Side-chain replacements in an antibody Fv against a DUF2442 protein

The site on this DUF2442 domain-containing protein from Bacteroidota poses a mixed chemical problem. Aromatic and aliphatic groups lie among acidic and basic side chains, largely on loops, so a binder must cover nonpolar surface while finding partners for charges and backbone groups. All structures and binding effects here are computed, with none measured.

Target: MGENTRAKDKGEKRKNHQKNVNLQVVTAKWIEGYKIQIGFNDVSQQLVDFGPYLATHSHPYIDPYKELDQFKTFHIDRGNLVWGEDWDMIFPTWKLHRGYL

Starting Fv: VH: EVQLVQSGAEVKKPGASVKVSCKASGYTSRSPILYWVRQAPGQGLEWIGEIIIYDGDTNFNEKFKSRATLTVDTSTSTAYLELSSLRSEDTAVYYCARGPRMRYWGQGTLVTVSS VL: DIQMTQSPSSLSASVGDRVTITCKASQNVNKYLAWFQQKPGKAPKGLIYSANKLQSGVPSRFSGSGSGTDFTLTISSLQPEDFATYYCQQEGSLPFTFGQGTKVEIK

Predicted starting complex, target first:
Amino acid sequence: MGENTRAKDKGEKRKNHQKNVNLQVVTAKWIEGYKIQIGFNDVSQQLVDFGPYLATHSHPYIDPYKELDQFKTFHIDRGNLVWGEDWDMIFPTWKLHRGYL
Amino acid sequence: EVQLVQSGAEVKKPGASVKVSCKASGYTSRSPILYWVRQAPGQGLEWIGEIIIYDGDTNFNEKFKSRATLTVDTSTSTAYLELSSLRSEDTAVYYCARGPRMRYWGQGTLVTVSS
Amino acid sequence: DIQMTQSPSSLSASVGDRVTITCKASQNVNKYLAWFQQKPGKAPKGLIYSANKLQSGVPSRFSGSGSGTDFTLTISSLQPEDFATYYCQQEGSLPFTFGQGTKVEIK
Repeated sequence: MGENTRAKDKGEKRKNHQKNVNLQVVTAKWIEGYKIQIGFNDVSQQLVDFGPYLATHSHPYIDPYKELDQFKTFHIDRGNLVWGEDWDMIFPTWKLHRGYL
Repeated sequence: EVQLVQSGAEVKKPGASVKVSCKASGYTSRSPILYWVRQAPGQGLEWIGEIIIYDGDTNFNEKFKSRATLTVDTSTSTAYLELSSLRSEDTAVYYCARGPRMRYWGQGTLVTVSS
Repeated sequence: DIQMTQSPSSLSASVGDRVTITCKASQNVNKYLAWFQQKPGKAPKGLIYSANKLQSGVPSRFSGSGSGTDFTLTISSLQPEDFATYYCQQEGSLPFTFGQGTKVEIK
């Protein structure tokens, strides 16, 4: 009854033990709040919540993107999910791929 | 617009460690990735790794991951590469670079490893 | 790792010549390809990014083209200050990798 989860692995964790993959972000879609659905060149997807990170970190490079309108200005550049034309804010692709920062 | 100044040349014995510094000035609120690249004498360029200056997150070339440490001291705007267990093939000029597309480069630090 | 192979390894040319250097990636890197110039004793200098976009302050005689696996750097009319070694670099996948370099020498 209450098998609460099988969250067990709806396939989002497939092959995460493989090292040295050439990961690229290929799609990114804002969903809600600070959540972005991210697709990778290995055909995997992750829904990543940036809210906890933004709530616990402060730096002049990232603070403007705590405003939701500014957060939604992300784009993909050279296989990376970035904010700003000069990459003011960026996260390592392997962290995005694991689904949490 | 950004200037990167590196520490001076070093001579080390095999098995030792070296710590190269890279101090930034003229910095704006952009381009948070600082890269480390080396060039052995007469050879091409080799990417060692990178660090995101606002949170210290790193990515490494697997070749160096077990021996390289990247850090940033935000109070002095200085990044550091420490490379341990040095071997003669680590003899190289070590560069820091910054900005999207490695736009800004330090002057290089020659590290010589010889017995 | 994605291997980057440049051709030729070296070339001799005269001022005013058109120079073409090619770079081939072992895997698709989309347009994530940069070109650097390095003179002896100096740090590399960025010339081209995203395959065909000129870095600020770089003379318009430099141009880049290509996508996927095959890329070209062209210098339309070689100048005395262009004698240097040129490197391509892929930025699409970690670890970022460089070609072995092409030395452009005065004839």

Numbering is sequential along each chain. Binder residues carry VH or VL, and all others belong to the target. The parent is the best design so far, initially the starting Fv.

1. With glutamine in place of VH Pro32 and tyrosine in place of VH Pro100, binding is predicted to be far worse than the parent's. VH Pro32 packs against Tyr61, Trp87 and Asp88 in the parent, and VH Pro100 against Asp86. The variant has no reliable pose, perhaps because larger side chains fit poorly where compact rings sat.

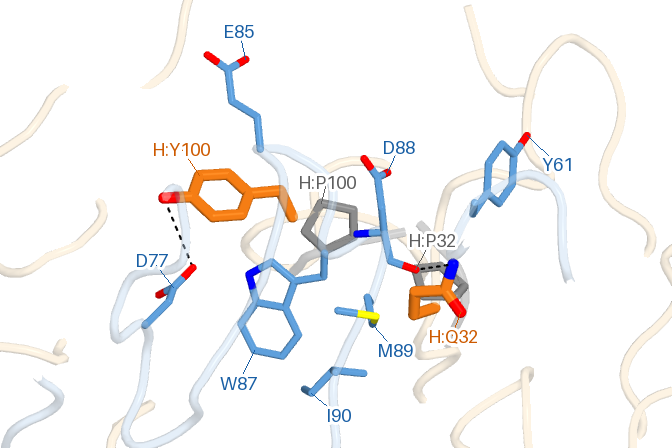
Glutamine at VH 32 and tyrosine at VH 100 near Tyr61, Trp87 and Asp88, with old side chains gray, new ones orange and target residues blue. The close-ups each come from a single predicted structure, whose polar contacts are dashed; only those that persist from model to model count as bonds in the text.

2. Relative to the parent, serine in place of VH Asp55 and aspartate in place of VL Glu91 strengthen the predicted association. The shorter acid keeps the salt bridge to Arg78 and adds packing against it, which may offset the lost hydrogen bond from VH 55 to Tyr53. The pose also shifts, so neither replacement can be credited alone. This becomes the parent.

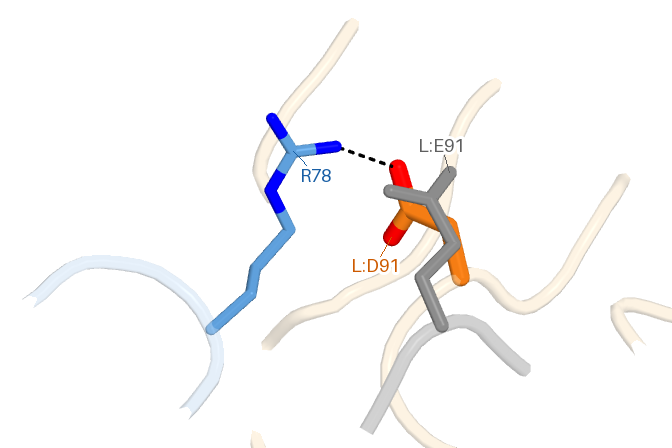
Aspartate in place of VL Glu91, beside Arg78.

3. With glutamine in place of VH Ser29, serine in place of VH Arg30 and valine in place of VL Asp91, predicted affinity stands far below the parent's. No dependable pose emerges. The likely costs are the salt bridges from VH Arg30 to Asp88 and VL Asp91 to Arg78, along with the arginine's hydrogen bonds to the Pro60 and Tyr61 backbone. The parent stays.

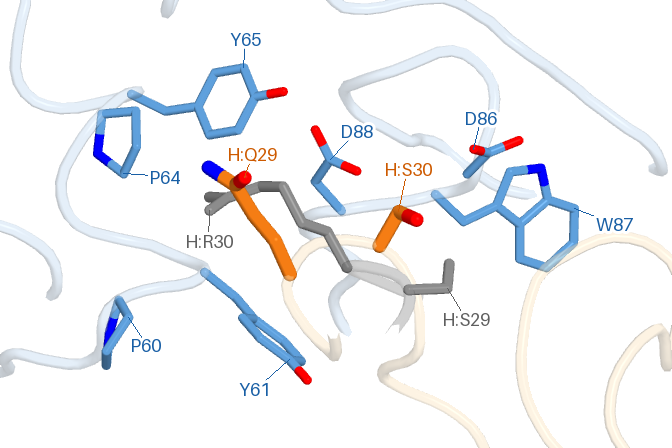
Glutamine at VH 29 and serine at VH 30, laid onto the parent's pose near Pro60, Tyr61 and Asp88.

4. With glutamate in place of VH Asp57 and glutamine in place of VL Tyr32, the binder is expected to show a large loss in affinity. In the parent, VH Asp57 touches Pro92 and pairs with Lys95, while VL Tyr32 lies against Arg78. Glutamate preserves the charge, so reach may matter, but the uncertain pose and the second replacement leave the cause open.

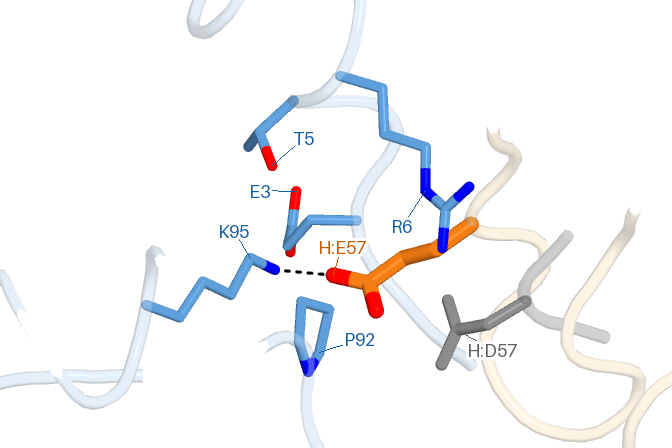
Glutamate in place of VH Asp57, with Pro92 and Lys95.

5. Binding with glutamine in place of VH Ile33 and tyrosine in place of VL Asp91 is modelled as far worse than the parent's. The design cannot be placed with confidence. A polar amide plausibly suits Trp87 and Ile90 less well than isoleucine does, and tyrosine offers Arg78 no countercharge.

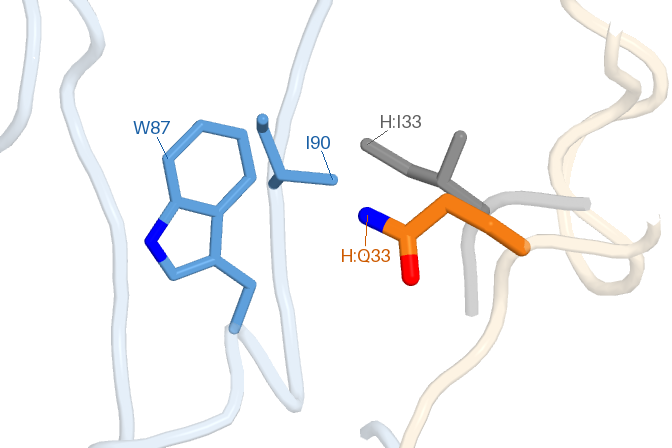
Glutamine in place of VH Ile33, near Trp87 and Ile90.

6. Against the parent, leucine in place of VH Ile53 and valine in place of VH Asp57 greatly weaken the computed association. The Fv adopts a different pose. VH 53 no longer rests on Tyr61, and VH 57 leaves Pro92 and Lys95 for Gln24. Losing the salt bridge may help dislodge the loop.

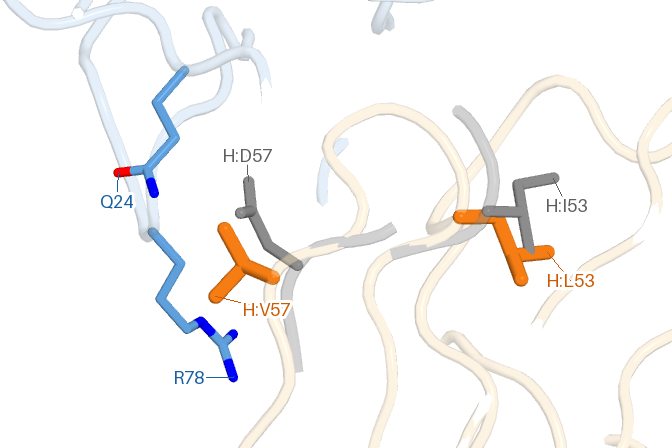
Leucine at VH 53 and valine at VH 57, with Gln24 and Arg78 drawn and the parent laid onto the new pose.

7. With tyrosine in place of VH Arg30 and phenylalanine in place of VH Tyr54, expected affinity falls far below the parent's. The pose is unresolved. Tyrosine cannot form the salt bridge to Asp88. Phenylalanine retains a ring for His59, Tyr61 and Ile62, but lacks the hydroxyl that probably supplies the hydrogen bond to the Ile90 backbone. Either change could be responsible.

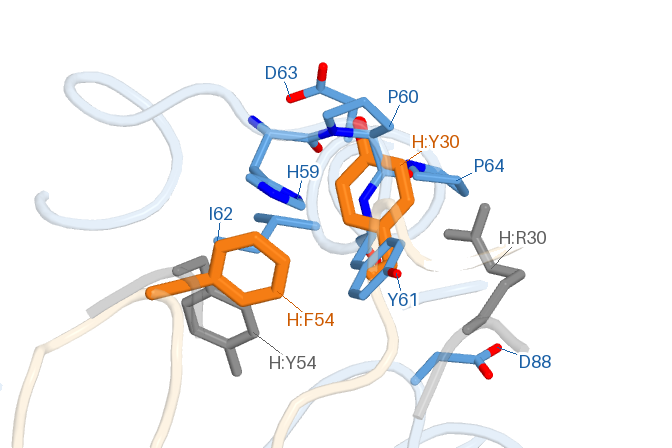
Tyrosine at VH 30 and phenylalanine at VH 54, laid onto the parent's pose near His59, Tyr61, Ile62 and Asp88.

8. With serine in place of VL Asp91 and proline in place of VL Ser93, the binder shows a predicted loss in affinity. The new serine only grazes Arg78, and proline trades a hydrogen bond to Asn22 for packing. VH Arg30 and VH Arg101 also lose hydrogen bonds to the target backbone, suggesting that the disturbance spreads across the chains. Design 2 remains the parent.

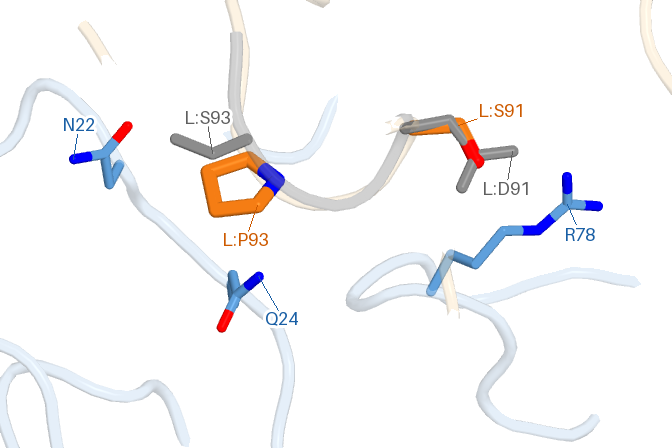
Serine at VL 91 and proline at VL 93, with Asn22, Gln24 and Arg78.

9. With serine in place of VH Pro32, glycine in place of VH Arg101 and alanine in place of VL Ser93, predicted binding is far better than the parent's. The pose shifts, and VH 32 exchanges packing on Tyr61 and Asp88 for a backbone-to-backbone hydrogen bond with Trp87 and a hydrogen bond to the Asp88 backbone. Unlike proline, serine has an amide NH and a hydroxyl to offer. Glycine removes a positive charge near Arg78 but surrenders bonds to Glu85 and Asp86, while alanine gives up the hydrogen bond to Asn22. The gain comes despite VH Arg30 losing its salt bridge. All three replacements are carried forward, their separate effects unknown.

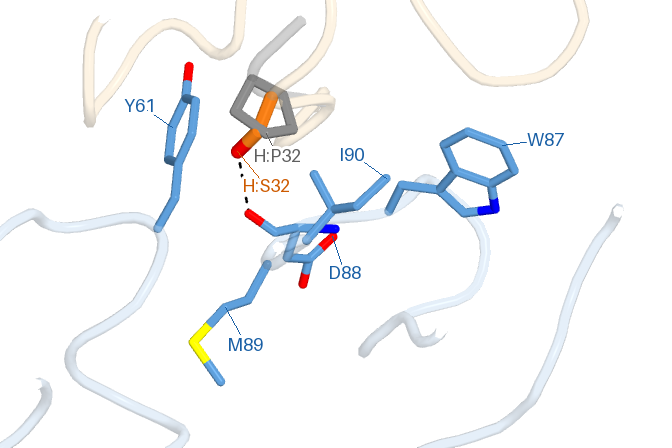
Serine in place of VH Pro32, with Tyr61, Trp87 and Asp88.

10. Compared with this parent, arginine in place of VH Gly101 and serine in place of VL Asp91 sharply weaken the modelled association. Both original residues touch Arg78 only lightly, and the variant yields no trustworthy pose. Restoring a positive charge near Arg78 while removing a negative one may be the difficulty.

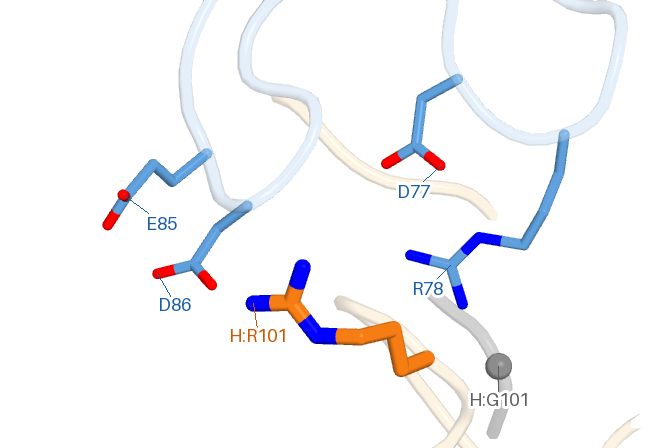
Arginine in place of VH Gly101, laid onto the parent's pose near Arg78, Glu85 and Asp86.

11. With tryptophan in place of VH Asp57 and lysine in place of VH Pro100, computed affinity stands far below the parent's. The indole spreads over Tyr53, Phe91, Pro92 and Lys95 but forfeits the salt bridge. Lysine hydrogen-bonds to the Glu85 backbone, abandoning proline's packing on Asp86 and Trp87. The new contacts apparently fail to repay these losses.

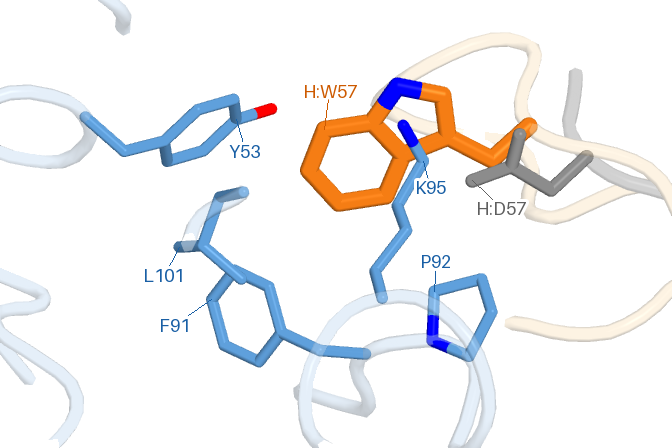
Tryptophan in place of VH Asp57, among Tyr53, Phe91, Pro92 and Lys95.

12. With glycine in place of VH Ser29, lysine in place of VH Ser32 and leucine in place of VH Tyr35, a large loss in affinity is predicted. Lysine packs against Tyr61 and Asp88 without serine's hydrogen bonds, and the light contacts of VH 29 with Tyr61 and VH 35 with Trp87 disappear as the pose shifts. Together with design 1, this suggests that long side chains suit VH 32 poorly. Design 9 is kept.

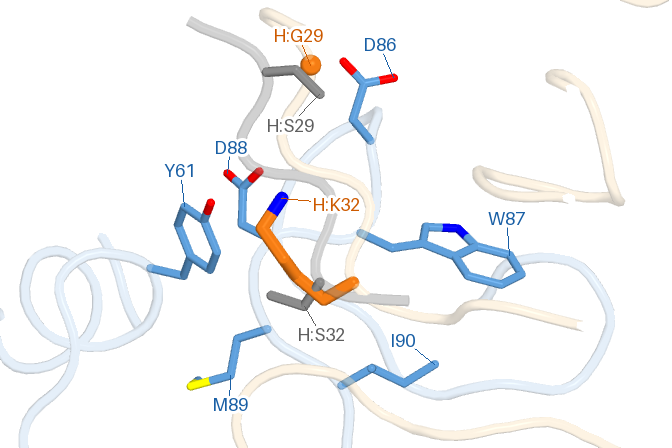
Glycine at VH 29 and lysine at VH 32, near Tyr61, Trp87 and Asp88.

13. Binding with arginine in place of VH Gly101 and threonine in place of VL Tyr32 is predicted to be better than the parent's. Arginine regains the Glu85 backbone hydrogen bond and Asp86 salt bridge, while VH Arg103 loses its own bridge to Asp86. Threonine releases Gln24 but still packs on Arg78, which gains hydrogen bonds from the backbones of VH Pro100 and VL Asp91. The contrast with design 10 suggests that this arginine depends on its surroundings, perhaps the retained acid or the smaller threonine. This becomes the parent.

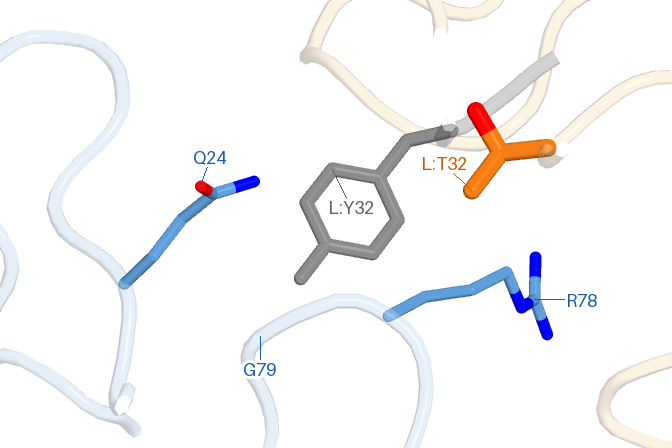
Threonine in place of VL Tyr32, with Gln24 and Arg78.

14. Relative to the parent, leucine in place of VL Asp91 and asparagine in place of VL Phe96 greatly weaken the expected association. Neither holds a lasting target contact. Arg78 loses the aspartate's salt bridge, packing and backbone hydrogen bond, probably a greater cost than losing its faint contact with phenylalanine.

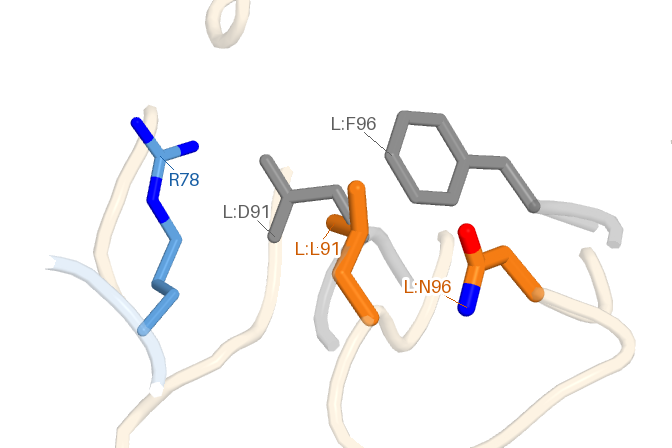
Leucine at VL 91 and asparagine at VL 96, with Arg78.

15. With isoleucine in place of VH Ser31, glycine in place of VH Pro100 and glutamate in place of VL Phe96, predicted affinity lies far below the parent's. Isoleucine touches Asp86 but loses serine's hydrogen bond to its backbone. Glycine gains a backbone bond there while giving up packing on Asp86 and Trp87, and glutamate finds no steady partner. The pose shifts and VH Arg101 loses its salt bridge, possibly because glycine loosens the loop.

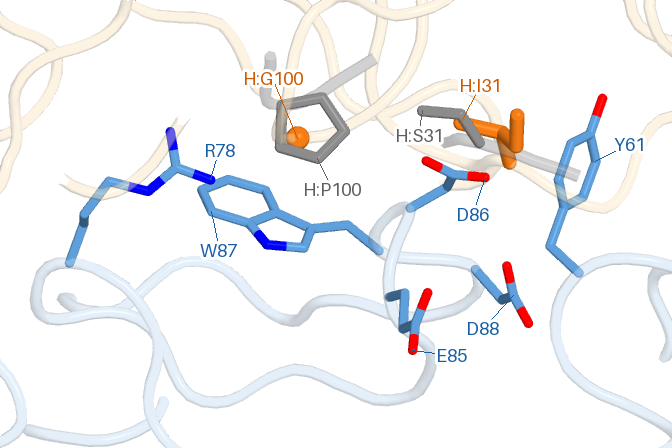
Isoleucine at VH 31 and glycine at VH 100, near Arg78, Asp86 and Trp87.

Design 13 is the best overall, with a confidently modelled interface and predicted binding far better than at the start. It carries VH Ser32 and Ser55 and VL Thr32, Asp91 and Ala93, with VH 101 back to arginine.

Final Fv: VH: EVQLVQSGAEVKKPGASVKVSCKASGYTSRSSILYWVRQAPGQGLEWIGEIIIYSGDTNFNEKFKSRATLTVDTSTSTAYLELSSLRSEDTAVYYCARGPRMRYWGQGTLVTVSS VL: DIQMTQSPSSLSASVGDRVTITCKASQNVNKTLAWFQQKPGKAPKGLIYSANKLQSGVPSRFSGSGSGTDFTLTISSLQPEDFATYYCQQDGALPFTFGQGTKVEIK

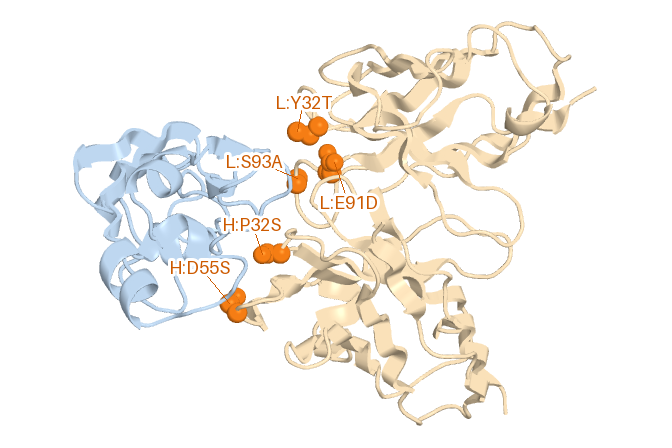
The final complex, with the target pale blue, the binder pale orange and side chains that differ from the start as orange spheres.

For this target, the predictions favor small hydrogen-bonding residues at VH 31 and 32 along the Asp86 to Asp88 backbone. They favor aspartate at VL 91 for Arg78 and at VH 57 for Lys95, and arginine at VH 30 for Asp88. Arginine at VH 101 can serve Asp86, depending on its neighbors. Nonpolar contact comes from VH Ile33 and Pro100 on Trp87, VH Ile52 on Ile90 and Pro92, and VH Tyr54 on His59, Tyr61, Ile62 and Met89, with a hydrogen bond to the Ile90 backbone.

The predictions disfavor neutralizing VL 91, replacing VH Asp57 or Pro100, and putting long side chains at VH 32. Because every design combines replacements, these preferences remain inferences rather than isolated effects.